# Building a minibinder against Plancitoxin-1

The target is Plancitoxin-1 from *Trichinella*, and the binder is a 65-residue minibinder.

Target sequence: MKFNYLDMYAKILRHRFAASIMVWAPADARSKSICRGQHKLQKITSVQLDGVQVSRGADSAKWALIDGKNTVCFTTNDYTATEKRTPGAAVCLENAGVYNAFRAAAFNVEACNN

Starting binder sequence: MSFKIFIIFGNGISVPARFDNLEEVIEPLEEIKEVDKSEEHKESIEKLEENIERTLKRIRSARRK

The two are predicted to dock like this:
Amino acid sequence: MKFNYLDMYAKILRHRFAASIMVWAPADARSKSICRGQHKLQKITSVQLDGVQVSRGADSAKWALIDGKNTVCFTTNDYTATEKRTPGAAVCLENAGVYNAFRAAAFNVEACNN
Amino acid sequence: MSFKIFIIFGNGISVPARFDNLEEVIEPLEEIKEVDKSEEHKESIEKLEENIERTLKRIRSARRK
């Protein structure tokens, strides 16, 4: 028996932590940043480590930053319409040093205008 | 360095844990995989481990430059 699952990012992580999130994962055009409401979802569009840019296409890593919680989550799902109901999981780590490192690596983030 | 870990499956089940290093997440995931009866959960845990290892390799490679 299969369970129907919720969107890993928009429904599970964002609501579980009651926080805005920034997402590094393969994404399609139908899976957009969410800028309305108290808790936003912003797509990270570029990652850079010590001056070295990591191509979206060459990196299959998937993780999300949980704003204000010093937390980084590693996930199993892309942020795509197809994967919205695909079974998956996340493991989340609360650590200021780890969070700050990943936050710094999130070089370009799709903006939510005030 | 210490941190708190939550494991969240897509059906909303979570298992809290605390660890000092990022790479220490692998052992708790393996422990859950050994006892969890859901093949779907085991597959998800394997994907998480692969994702974490890829991320660690990229961080380590960048820091050596």
């Amino acid at each position: 028996m299969k369970f129907n699952y919720l969107d890993m990012y928009a429904k599970i992580l964002r609501h579980r932590f009651a926080a805005s999130i920034m997402v590094w994962a393969p994404a399609d055009a139908r899976s957009k940043s969410i800028c309305r409401g108290q808790h936003k979802l912003q797509k990270i569009t570029s990652v850079q480590l010590d001056g070295v840019q990591v191509s979206r296409g060459a990196d299959s890593a998937k993780w999300a930053l949980i704003d204000g919680k010093n937390t980084v989550c590693f996930t199993t799902n892309d942020y795509t319409a197809t994967e919205k109901r695909t079974p998956g999981a996340a493991v989340c780590l609360e650590n200021a040093g780890v969070y700050n490192a990943f936050r710094a690596a999130a070089f370009n983030v799709e903006a939510c205008n005030n | 360095m210490s941190f708190k870990i939550f494991i969240i499956f897509g059906n909303g089940i979570s298992v809290p844990a605390r660890f000092d290093n990022l790479e220490e997440v692998i052992e708790p995931l393996e422990e859950i995989k050994e006892v969890d009866k859901s093949e779907e959960h085991k597959e998800s845990i394997e994907k998480l481990e692969e994702n974490i290892e890829r991320t660690l390799k990229r961080i380590r490679s960048a820091r050596r430059k």

Every structure and every effect on binding described here comes from a computer model's assessment of the interface, not from a laboratory measurement.

## 1. F3Y and L48A

Per the model, F3Y with L48A probably leaves recognition of the target intact. The running best remains the starting design.

Binder residue 3 lies on the first strand and residue 48 on the second helix. The starting design has no reliable predicted placement on the target, so there are no earlier contacts to compare. In the variant, Y3 rests against the target's N95, while A48 only grazes T76 and V91. Tyrosine keeps the aromatic ring of phenylalanine and adds a polar hydroxyl; alanine keeps leucine's nonpolar character but gives up most of its bulk. Which of these matters, if either, cannot be read from this result.

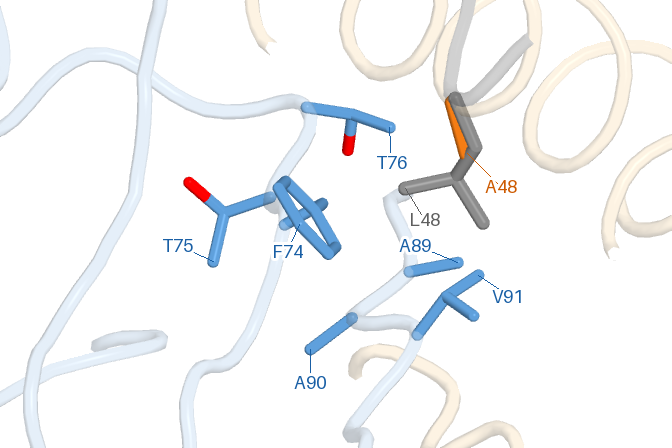
Close-up of L48A, with the old side chain in gray, the new one in orange and the target's F74, T75, T76, A89, A90 and V91 in blue. Each close-up shows one of several predicted models, with close polar atoms joined by dashes; the text counts only contacts that most of the models share.

## 2. K4R and R58K

Computed K4R with R58K vs. the running best; predicted flat for binding. The starting design still stands.

Residue 4 is on the binder's first strand and residue 58 is far along its second helix. The two mutations are mirror images, lysine to arginine and arginine to lysine, so each site keeps its positive charge. That conservation may be why little changes, though neither design is placed reliably enough to show what either side chain meets on the target.

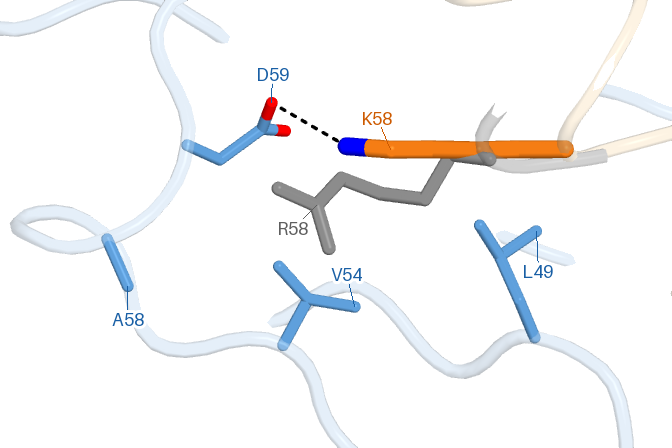
Close-up of R58K, with the target's L49, V54, A58 and D59.

## 3. M1I, K47D and I52L

For the variant with M1I, K47D and I52L, the predicted strength of binding shrinks. None of the three is carried forward.

M1 is in the loose start of the binder chain; K47 and I52 belong to the second helix. M1I and I52L exchange one nonpolar side chain for another, whereas K47D turns a positive charge into a negative one. The charge reversal is the most drastic change in character, but it cannot be singled out as the cause. With no dependable contacts before or after, the structures leave the decline unexplained.

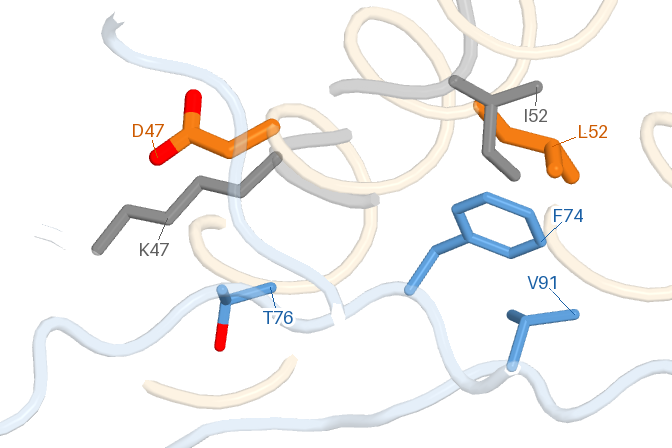
Close-up of I52L and K47D, with the target's F74, T76 and V91.

## 4. I8R, L22Q and K47P

Per the model, I8R, L22Q and K47P together probably impair recognition of the target. The starting design is kept again.

I8R puts a long, charged side chain on the first strand where a nonpolar one stood. L22Q makes a loop position polar, and K47P places proline, a residue that fits poorly inside helices, within the second helix. Any of these could plausibly do harm, but there is no trustworthy placement on either side of the comparison, and the three changes cannot be separated.

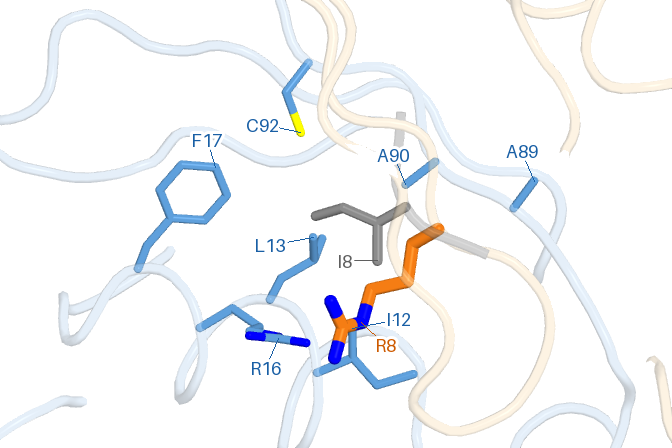
Close-up of I8R, with the target's I12, L13, R16, F17, A89, A90 and C92.

## 5. L22K and K47L

Computed L22K with K47L vs. the running best; predicted flat for binding. The starting design continues unchanged.

This pair moves a lysine, in effect, from the second helix to the loop at position 22, and a leucine the other way. Overall charge is therefore preserved, although its location is not. No reliable contacts are available for either residue, so the model gives no structural account of why the exchange is tolerated.

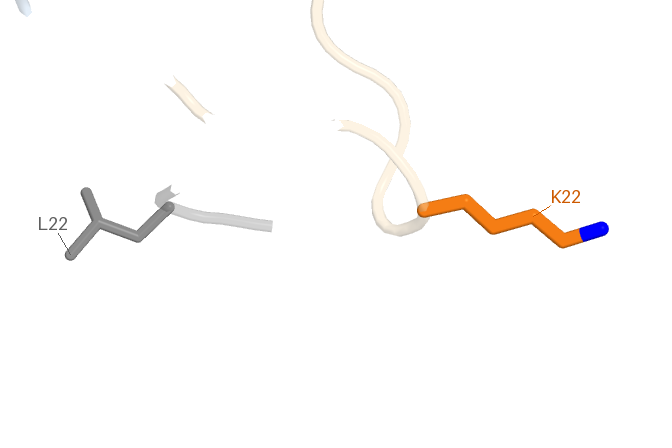
Close-up of L22K, with the old binder laid onto the new pose and no target residue close enough to be drawn.

## 6. F3Y and K4R

For the F3Y and K4R variant, the predicted strength of binding grows. Both mutations are carried forward, and this variant becomes the running best.

The two residues are neighbors on the first strand. Each has appeared before with a different partner; here they come together. Tyrosine retains an aromatic ring and arginine retains a positive charge, so the strand's character is largely preserved. Neither new side chain holds a lasting contact with the target in the model, so the gain has no direct explanation at these positions, and it belongs to the pair rather than to either one.

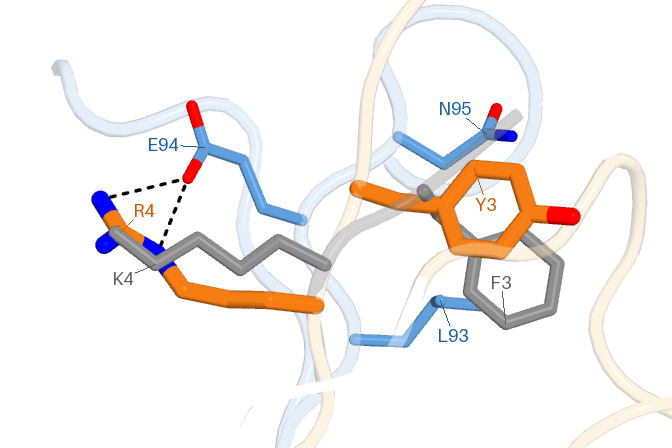
Close-up of K4R and F3Y, with the target's L93, E94 and N95.

## 7. S44L, N51Q and A62Q

Per the model, S44L, N51Q and A62Q together probably impair recognition of the target. The running best stays as it was.

All three sites are on the second helix. S44 has only marginal contact with the target's T76 and A89, while L44 sits against P87, G88 and A89. The side chain of N51 hydrogen-bonds to the backbone of K62 and T75; Q51 keeps the bond to K62 but not the one to T75. Residue 62 lies against L49 either way. Elsewhere, Y3, R4 and I5 gain contacts with V98, E94 and L93, while L22 loses F102. On balance the variant touches more of the target, so the contacts do not explain its decline.

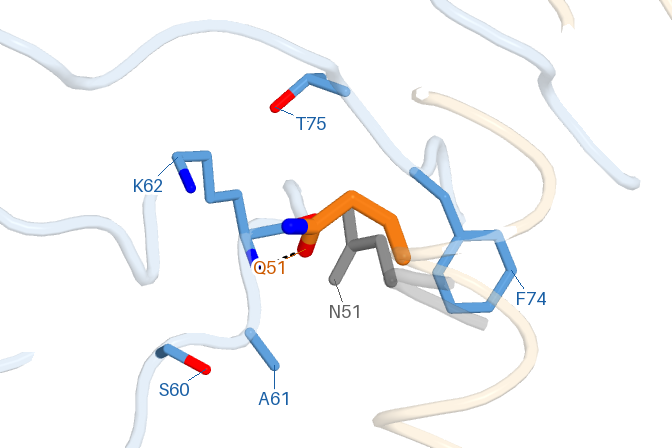
Close-up of N51Q, with the target's S60, A61, K62, F74 and T75.

## 8. D20E and L48V

Computed D20E with L48V vs. the running best; predicted negative for binding. Neither mutation is kept.

D20, in a loop, has a marginal contact with the target's N95, which E20 does not hold. On the second helix, L48 lies against T75, T76, A89, A90 and V91; the smaller V48 retains only T76, A89 and V91. The whole binder also shifts. F6 loses F17 and C92, and L22 loses F74, while I5 gains L93, N11 reaches the target's F3, and G10 forms a backbone-to-backbone hydrogen bond with L6. The lost contacts may contribute to the decline, but the shift makes it hard to assign.

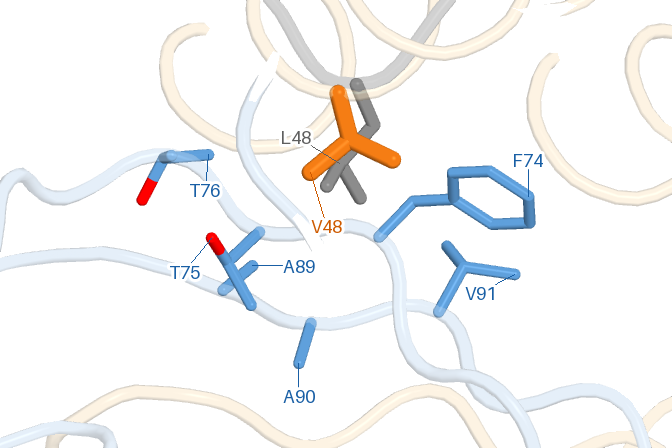
Close-up of L48V, with the target's F74, T75, T76, A89, A90 and V91.

## 9. I8N, F9T and R54L

For the variant with I8N, F9T and R54L, the predicted strength of binding shrinks. The running best is unchanged.

Before the change, I8 on the first strand just reaches the target's R16, its neighbor F9 has no lasting contact, and R54 on the second helix hydrogen-bonds to S60. The variant has no reliable placement, so its new contacts cannot be described. Leucine's side chain cannot form the hydrogen bond that arginine makes, which may be part of the loss. The two strand mutations, both toward greater polarity, may also contribute.

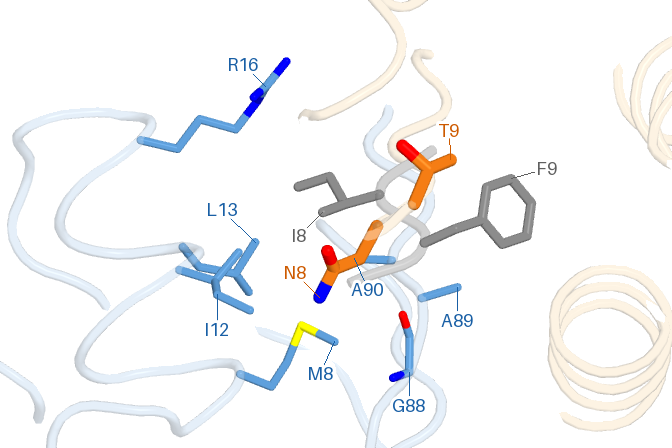
Close-up of I8N and F9T, with the variant laid onto the earlier design's pose and the target's M8, I12, L13, R16, G88, A89 and A90.

## 10. Y3Q, I52T and R54P

Per the model, Y3Q, I52T and R54P together probably impair recognition of the target, and by a large margin. None is carried forward.

Y3 has no lasting contact in the running best, but the two helix residues do: I52 lies against the target's F74, and R54 hydrogen-bonds to S60. Threonine is smaller and more polar than isoleucine, and proline has no side-chain group to replace arginine's hydrogen bond. Losing both interactions is a plausible reason for the drop. The variant's own placement is unreliable, so the share due to each mutation stays unknown.

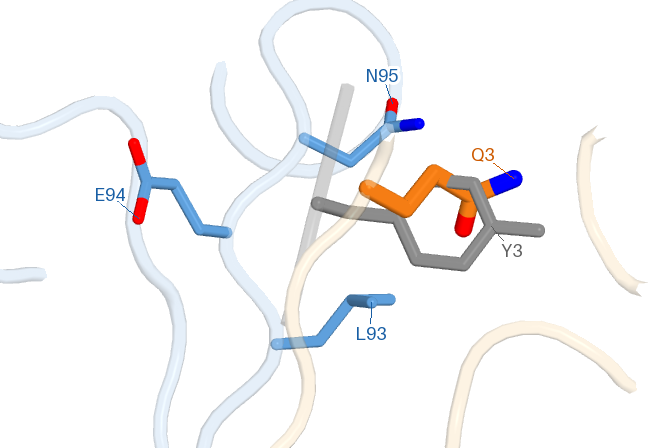
Close-up of Y3Q, with the target's L93, E94 and N95.

## 11. Y3R, I8V and A62S

Computed Y3R, I8V and A62S vs. the running best; predicted negative for binding. The running best holds.

Y3R exchanges an aromatic ring for a charged chain on the first strand, yet residue 3 lacks a lasting contact before and after. I8 just reaches the target's R16, whereas V8 just reaches A90. On the second helix, residue 62 stays against L49. Among the other changes, E40 gains P87, the backbone of R63 hydrogen-bonds to D50, and F6 loses F17. These shifts are mixed and do not account for the result.

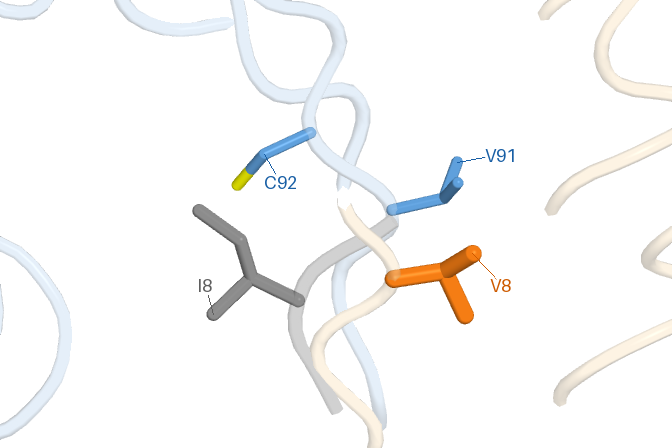
Close-up of I8V, with the old binder laid onto the new pose and the target's V91 and C92.

## 12. G10T and N11D

For the G10T and N11D variant, the predicted strength of binding grows. Both mutations are kept, and this becomes the running best.

These neighbors sit in the loop after the first strand, and neither has a lasting contact beforehand. Afterward, T10 lies against the target's M8 and G88. Its backbone hydrogen-bonds to the backbones of L6 and G88, and its side chain to the backbones of T86 and G88. D11 rests against F3 and Y5 of the target. The binder shifts as well: I5 gains L93, and E40 gains a hydrogen bond to Y5 and contact with P87, while N51 no longer lies against K62. Threonine offers a polar side chain that glycine lacks, which probably helps, although N11D arrives with it.

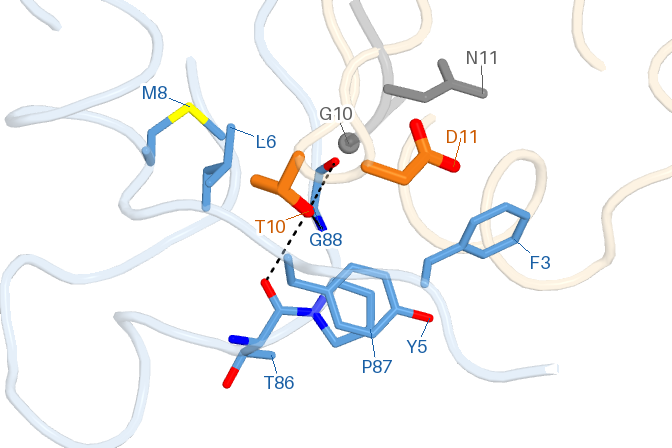
Close-up of G10T and N11D, with the target's F3, Y5, L6, M8, T86, P87 and G88.

## 13. I5V, I8A and I59F

Per the model, I5V, I8A and I59F together probably enhance recognition of the target. All three are carried into the new running best.

On the first strand, V5 keeps its contact with the target's L93 but gives up C92. A8 gives up I12, yet its backbone hydrogen bond with the backbone of A90 survives. On the second helix, I59 touches only F102, whereas F59 reaches L49, F102 and A105. Nearby, L22 gains V98 and L48 gains F74. The larger aromatic side chain at 59 is a likely contributor, since the two strand mutations reduce side-chain contact, but the trio has not been tested apart.

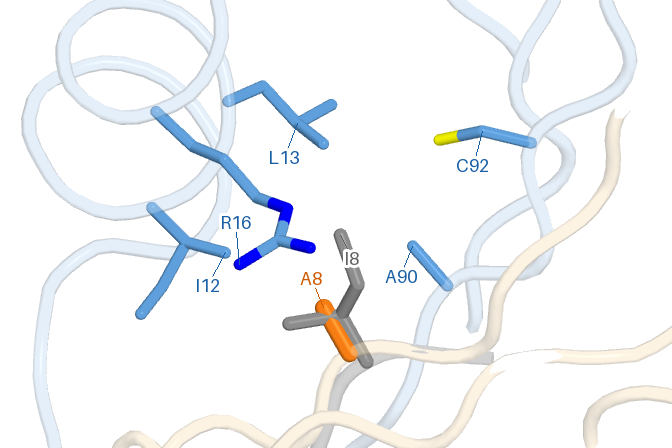
Close-up of I8A, with the target's I12, L13, R16, A90 and C92.

## 14. V5I, L48A and A62Q

Computed V5I, L48A and A62Q vs. the running best; predicted flat for binding. The running best keeps V5, L48 and A62.

V5I restores the earlier isoleucine, and residue 5 stays against the target's L93. L48 covers F74, T75, T76, A89, A90 and V91, while A48 has only marginal contact with T76 and V91. Residue 62 remains against L49. S44 gains A89, and L22 loses F74. It appears that the broad contact made by L48 can be given up at little predicted cost, at least in this company.

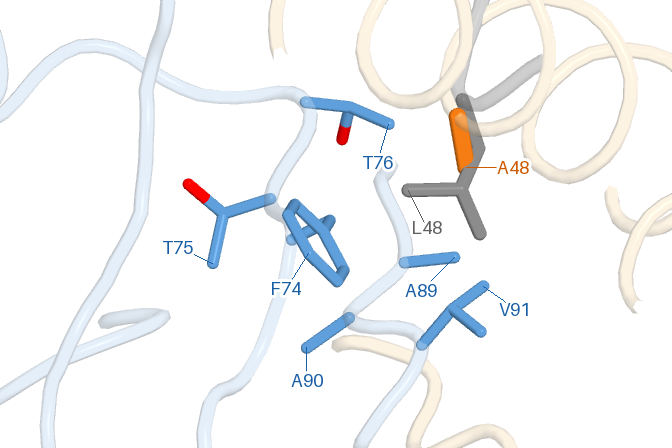
Close-up of L48A, with the target's F74, T75, T76, A89, A90 and V91.

## 15. T10I and R54F

For the T10I and R54F variant, the predicted strength of binding shrinks sharply. Neither mutation is retained.

T10 touches the target's Y5, M8 and G88, and its side chain hydrogen-bonds to the backbones of T86 and G88. I10 gains nonpolar contact with I12 and P87 but loses those side-chain bonds, along with the backbone bond to L6. R54 hydrogen-bonds to S60, despite sitting near the like-charged K62; F54 instead lies against D59 and A61. E40 also loses its contact with Y5. Both new side chains are nonpolar and cannot replace the lost polar bonds, a probable reason for the fall.

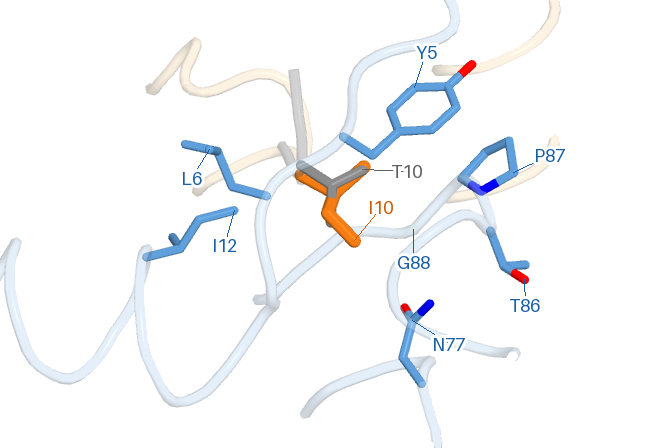
Close-up of T10I, with the target's Y5, L6, I12, N77, T86, P87 and G88.

## 16. D36L, S61K and R63I

Per the model, D36L, S61K and R63I together probably enhance recognition of the target, and by a large margin. All three enter the running best.

Residue 36, in a loop, has no lasting contact in either version. Near the end of the second helix, K61 comes within marginal reach of the target's D50, which S61 does not. R63 has only a marginal contact with D50, while I63 settles against V98. Elsewhere, V5 gains V91, L56 gains F74, and F19 trades L93 for V91; L22 loses F74 and V98. A nonpolar side chain at 63 suits the nonpolar V98, a plausible part of the gain, but the mutations are not isolated.

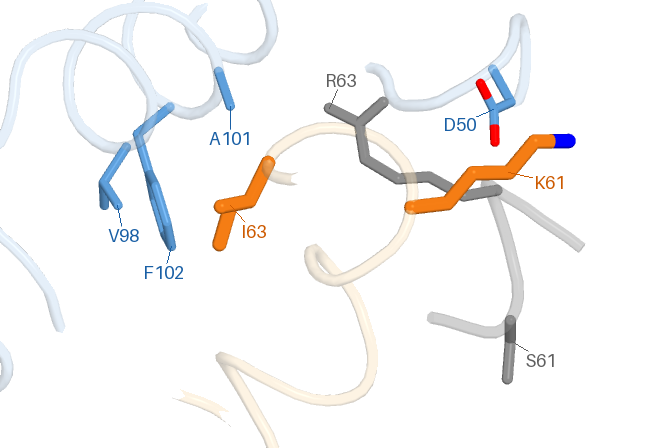
Close-up of R63I and S61K, with the old binder laid onto the new pose and the target's D50, V98, A101 and F102.

## 17. S14V, L48A and N51Q

Computed S14V, L48A and N51Q vs. the running best; predicted positive for binding. The three mutations are carried forward together.

On the second strand, S14 hydrogen-bonds to the target's R16, while V14 simply lies against it. On the second helix, A48 keeps marginal contact with T76 and V91 after L48 covered T75, T76, A89, A90 and V91. Q51's side chain hydrogen-bonds to the backbone of K62, without N51's additional bond to T75. I52 gains V91, but V5 loses V91 and R58 loses L49. The visible contacts mostly diminish, so they do not explain the improvement.

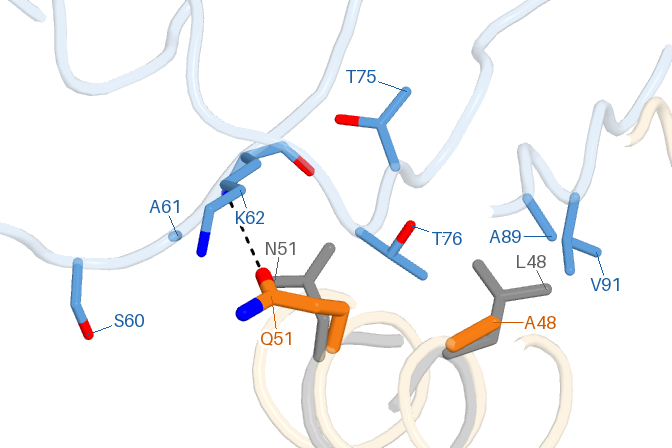
Close-up of L48A and N51Q, with the target's S60, A61, K62, T75, T76, A89 and V91.

## 18. F9N, I52R and I63M

For the variant with F9N, I52R and I63M, the predicted strength of binding shrinks sharply. The running best is left alone.

All three original side chains are nonpolar and in use: F9 on the first strand lies against the target's A89, I52 on the second helix against F74 and V91, and I63 against V98. F9N introduces polarity and I52R a charge, both likely to suit these nonpolar neighbors poorly. I63M is milder in character. The variant has no reliable placement, so the damage cannot be divided among them.

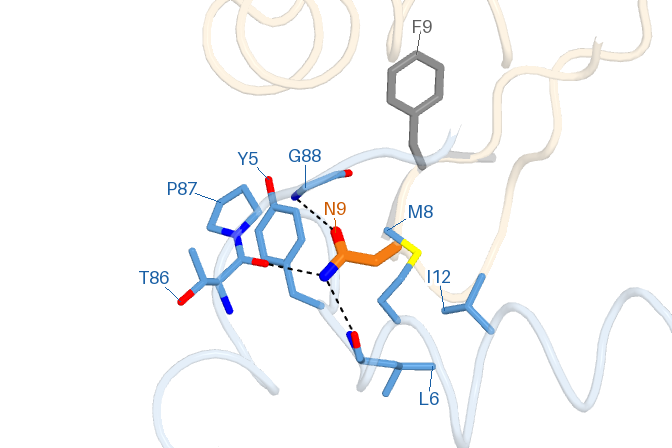
Close-up of F9N, with the target's Y5, L6, M8, I12, T86, P87 and G88.

## 19. R4S, L22P and E40L

Per the model, R4S, L22P and E40L together probably impair recognition of the target, and by a large margin. None is adopted.

On the first strand, residue 4 keeps its backbone hydrogen bond with the backbone of the target's E94. In the loop, L22 touches L93, while P22 turns to N95 and V98. On the second helix, E40 hydrogen-bonds to Y5 and also rests against Y5 and P87; L40 has only slight contact with Y5. Y3 loses L93 and F19 loses V91, while R58 gains L49. Leucine cannot replace glutamate's hydrogen bond, a plausible contributor to the loss.

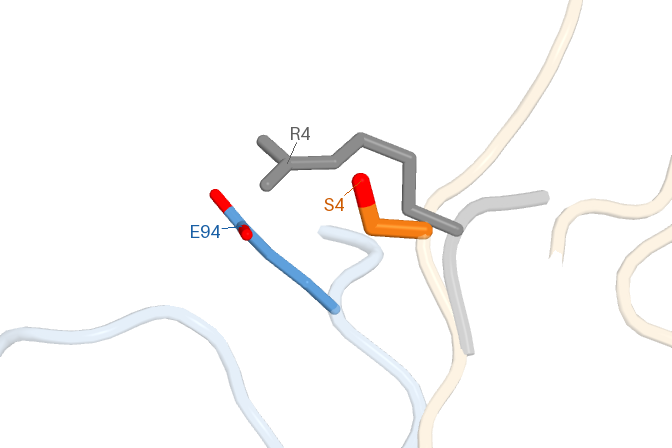
Close-up of R4S, with the target's E94.

## The final design

The overall best is the variant from round 17, predicted to bind far better than the starting design and now placed confidently on the target. It combines F3Y, K4R, I5V, I8A, G10T, N11D, S14V, D36L, L48A, N51Q, I59F, S61K and R63I.

Final binder sequence: MSYRVFIAFTDGIVVPARFDNLEEVIEPLEEIKEVLKSEEHKESIEKAEEQIERTLKRFRKAIRK

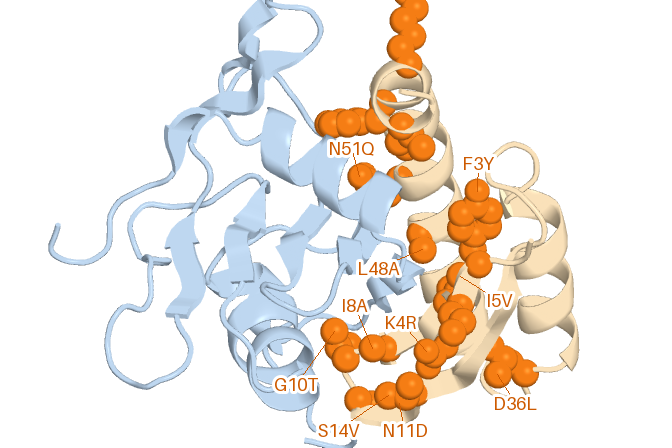
The whole final complex, with the target in pale blue, the binder in pale orange and the side chains that differ from the start as orange spheres.

## What this target wants from a binder

The predictions favor a first strand that pairs with the target's exposed strand through its backbone: binder residues 4, 6 and 8 bond to E94, C92 and A90. Position 8 accepts small alanine, while variants carrying arginine, asparagine or valine there fare worse, always in company. Aromatic residues look preferable at 3 and 9, since every variant with a polar or charged replacement at either site declines.

In the following loop, threonine at 10 is favored for its polar bonds to the target's backbone; isoleucine there accompanies a large loss. E40 is worth keeping for its bond to Y5.

The second helix needs nonpolar side chains at 52, 59 and 63, facing F74 and V91, then L49, W63, F102 and A105, then V98. Position 54 should stay arginine, which bonds to S60: leucine, proline and phenylalanine all appear in weaker variants. Position 48 need not be large, as alanine is tolerated or better in every combination tried, though valine appears in a weaker one.

What to avoid, then, is polarity or charge against the nonpolar helix patch, and nonpolar replacements where a side chain supplies a hydrogen bond. Because every round combines mutations, these remain preferences of the model, not proven rules for single residues. Counting contacts is not enough either: round 7 adds them and declines, while round 17 loses them and improves.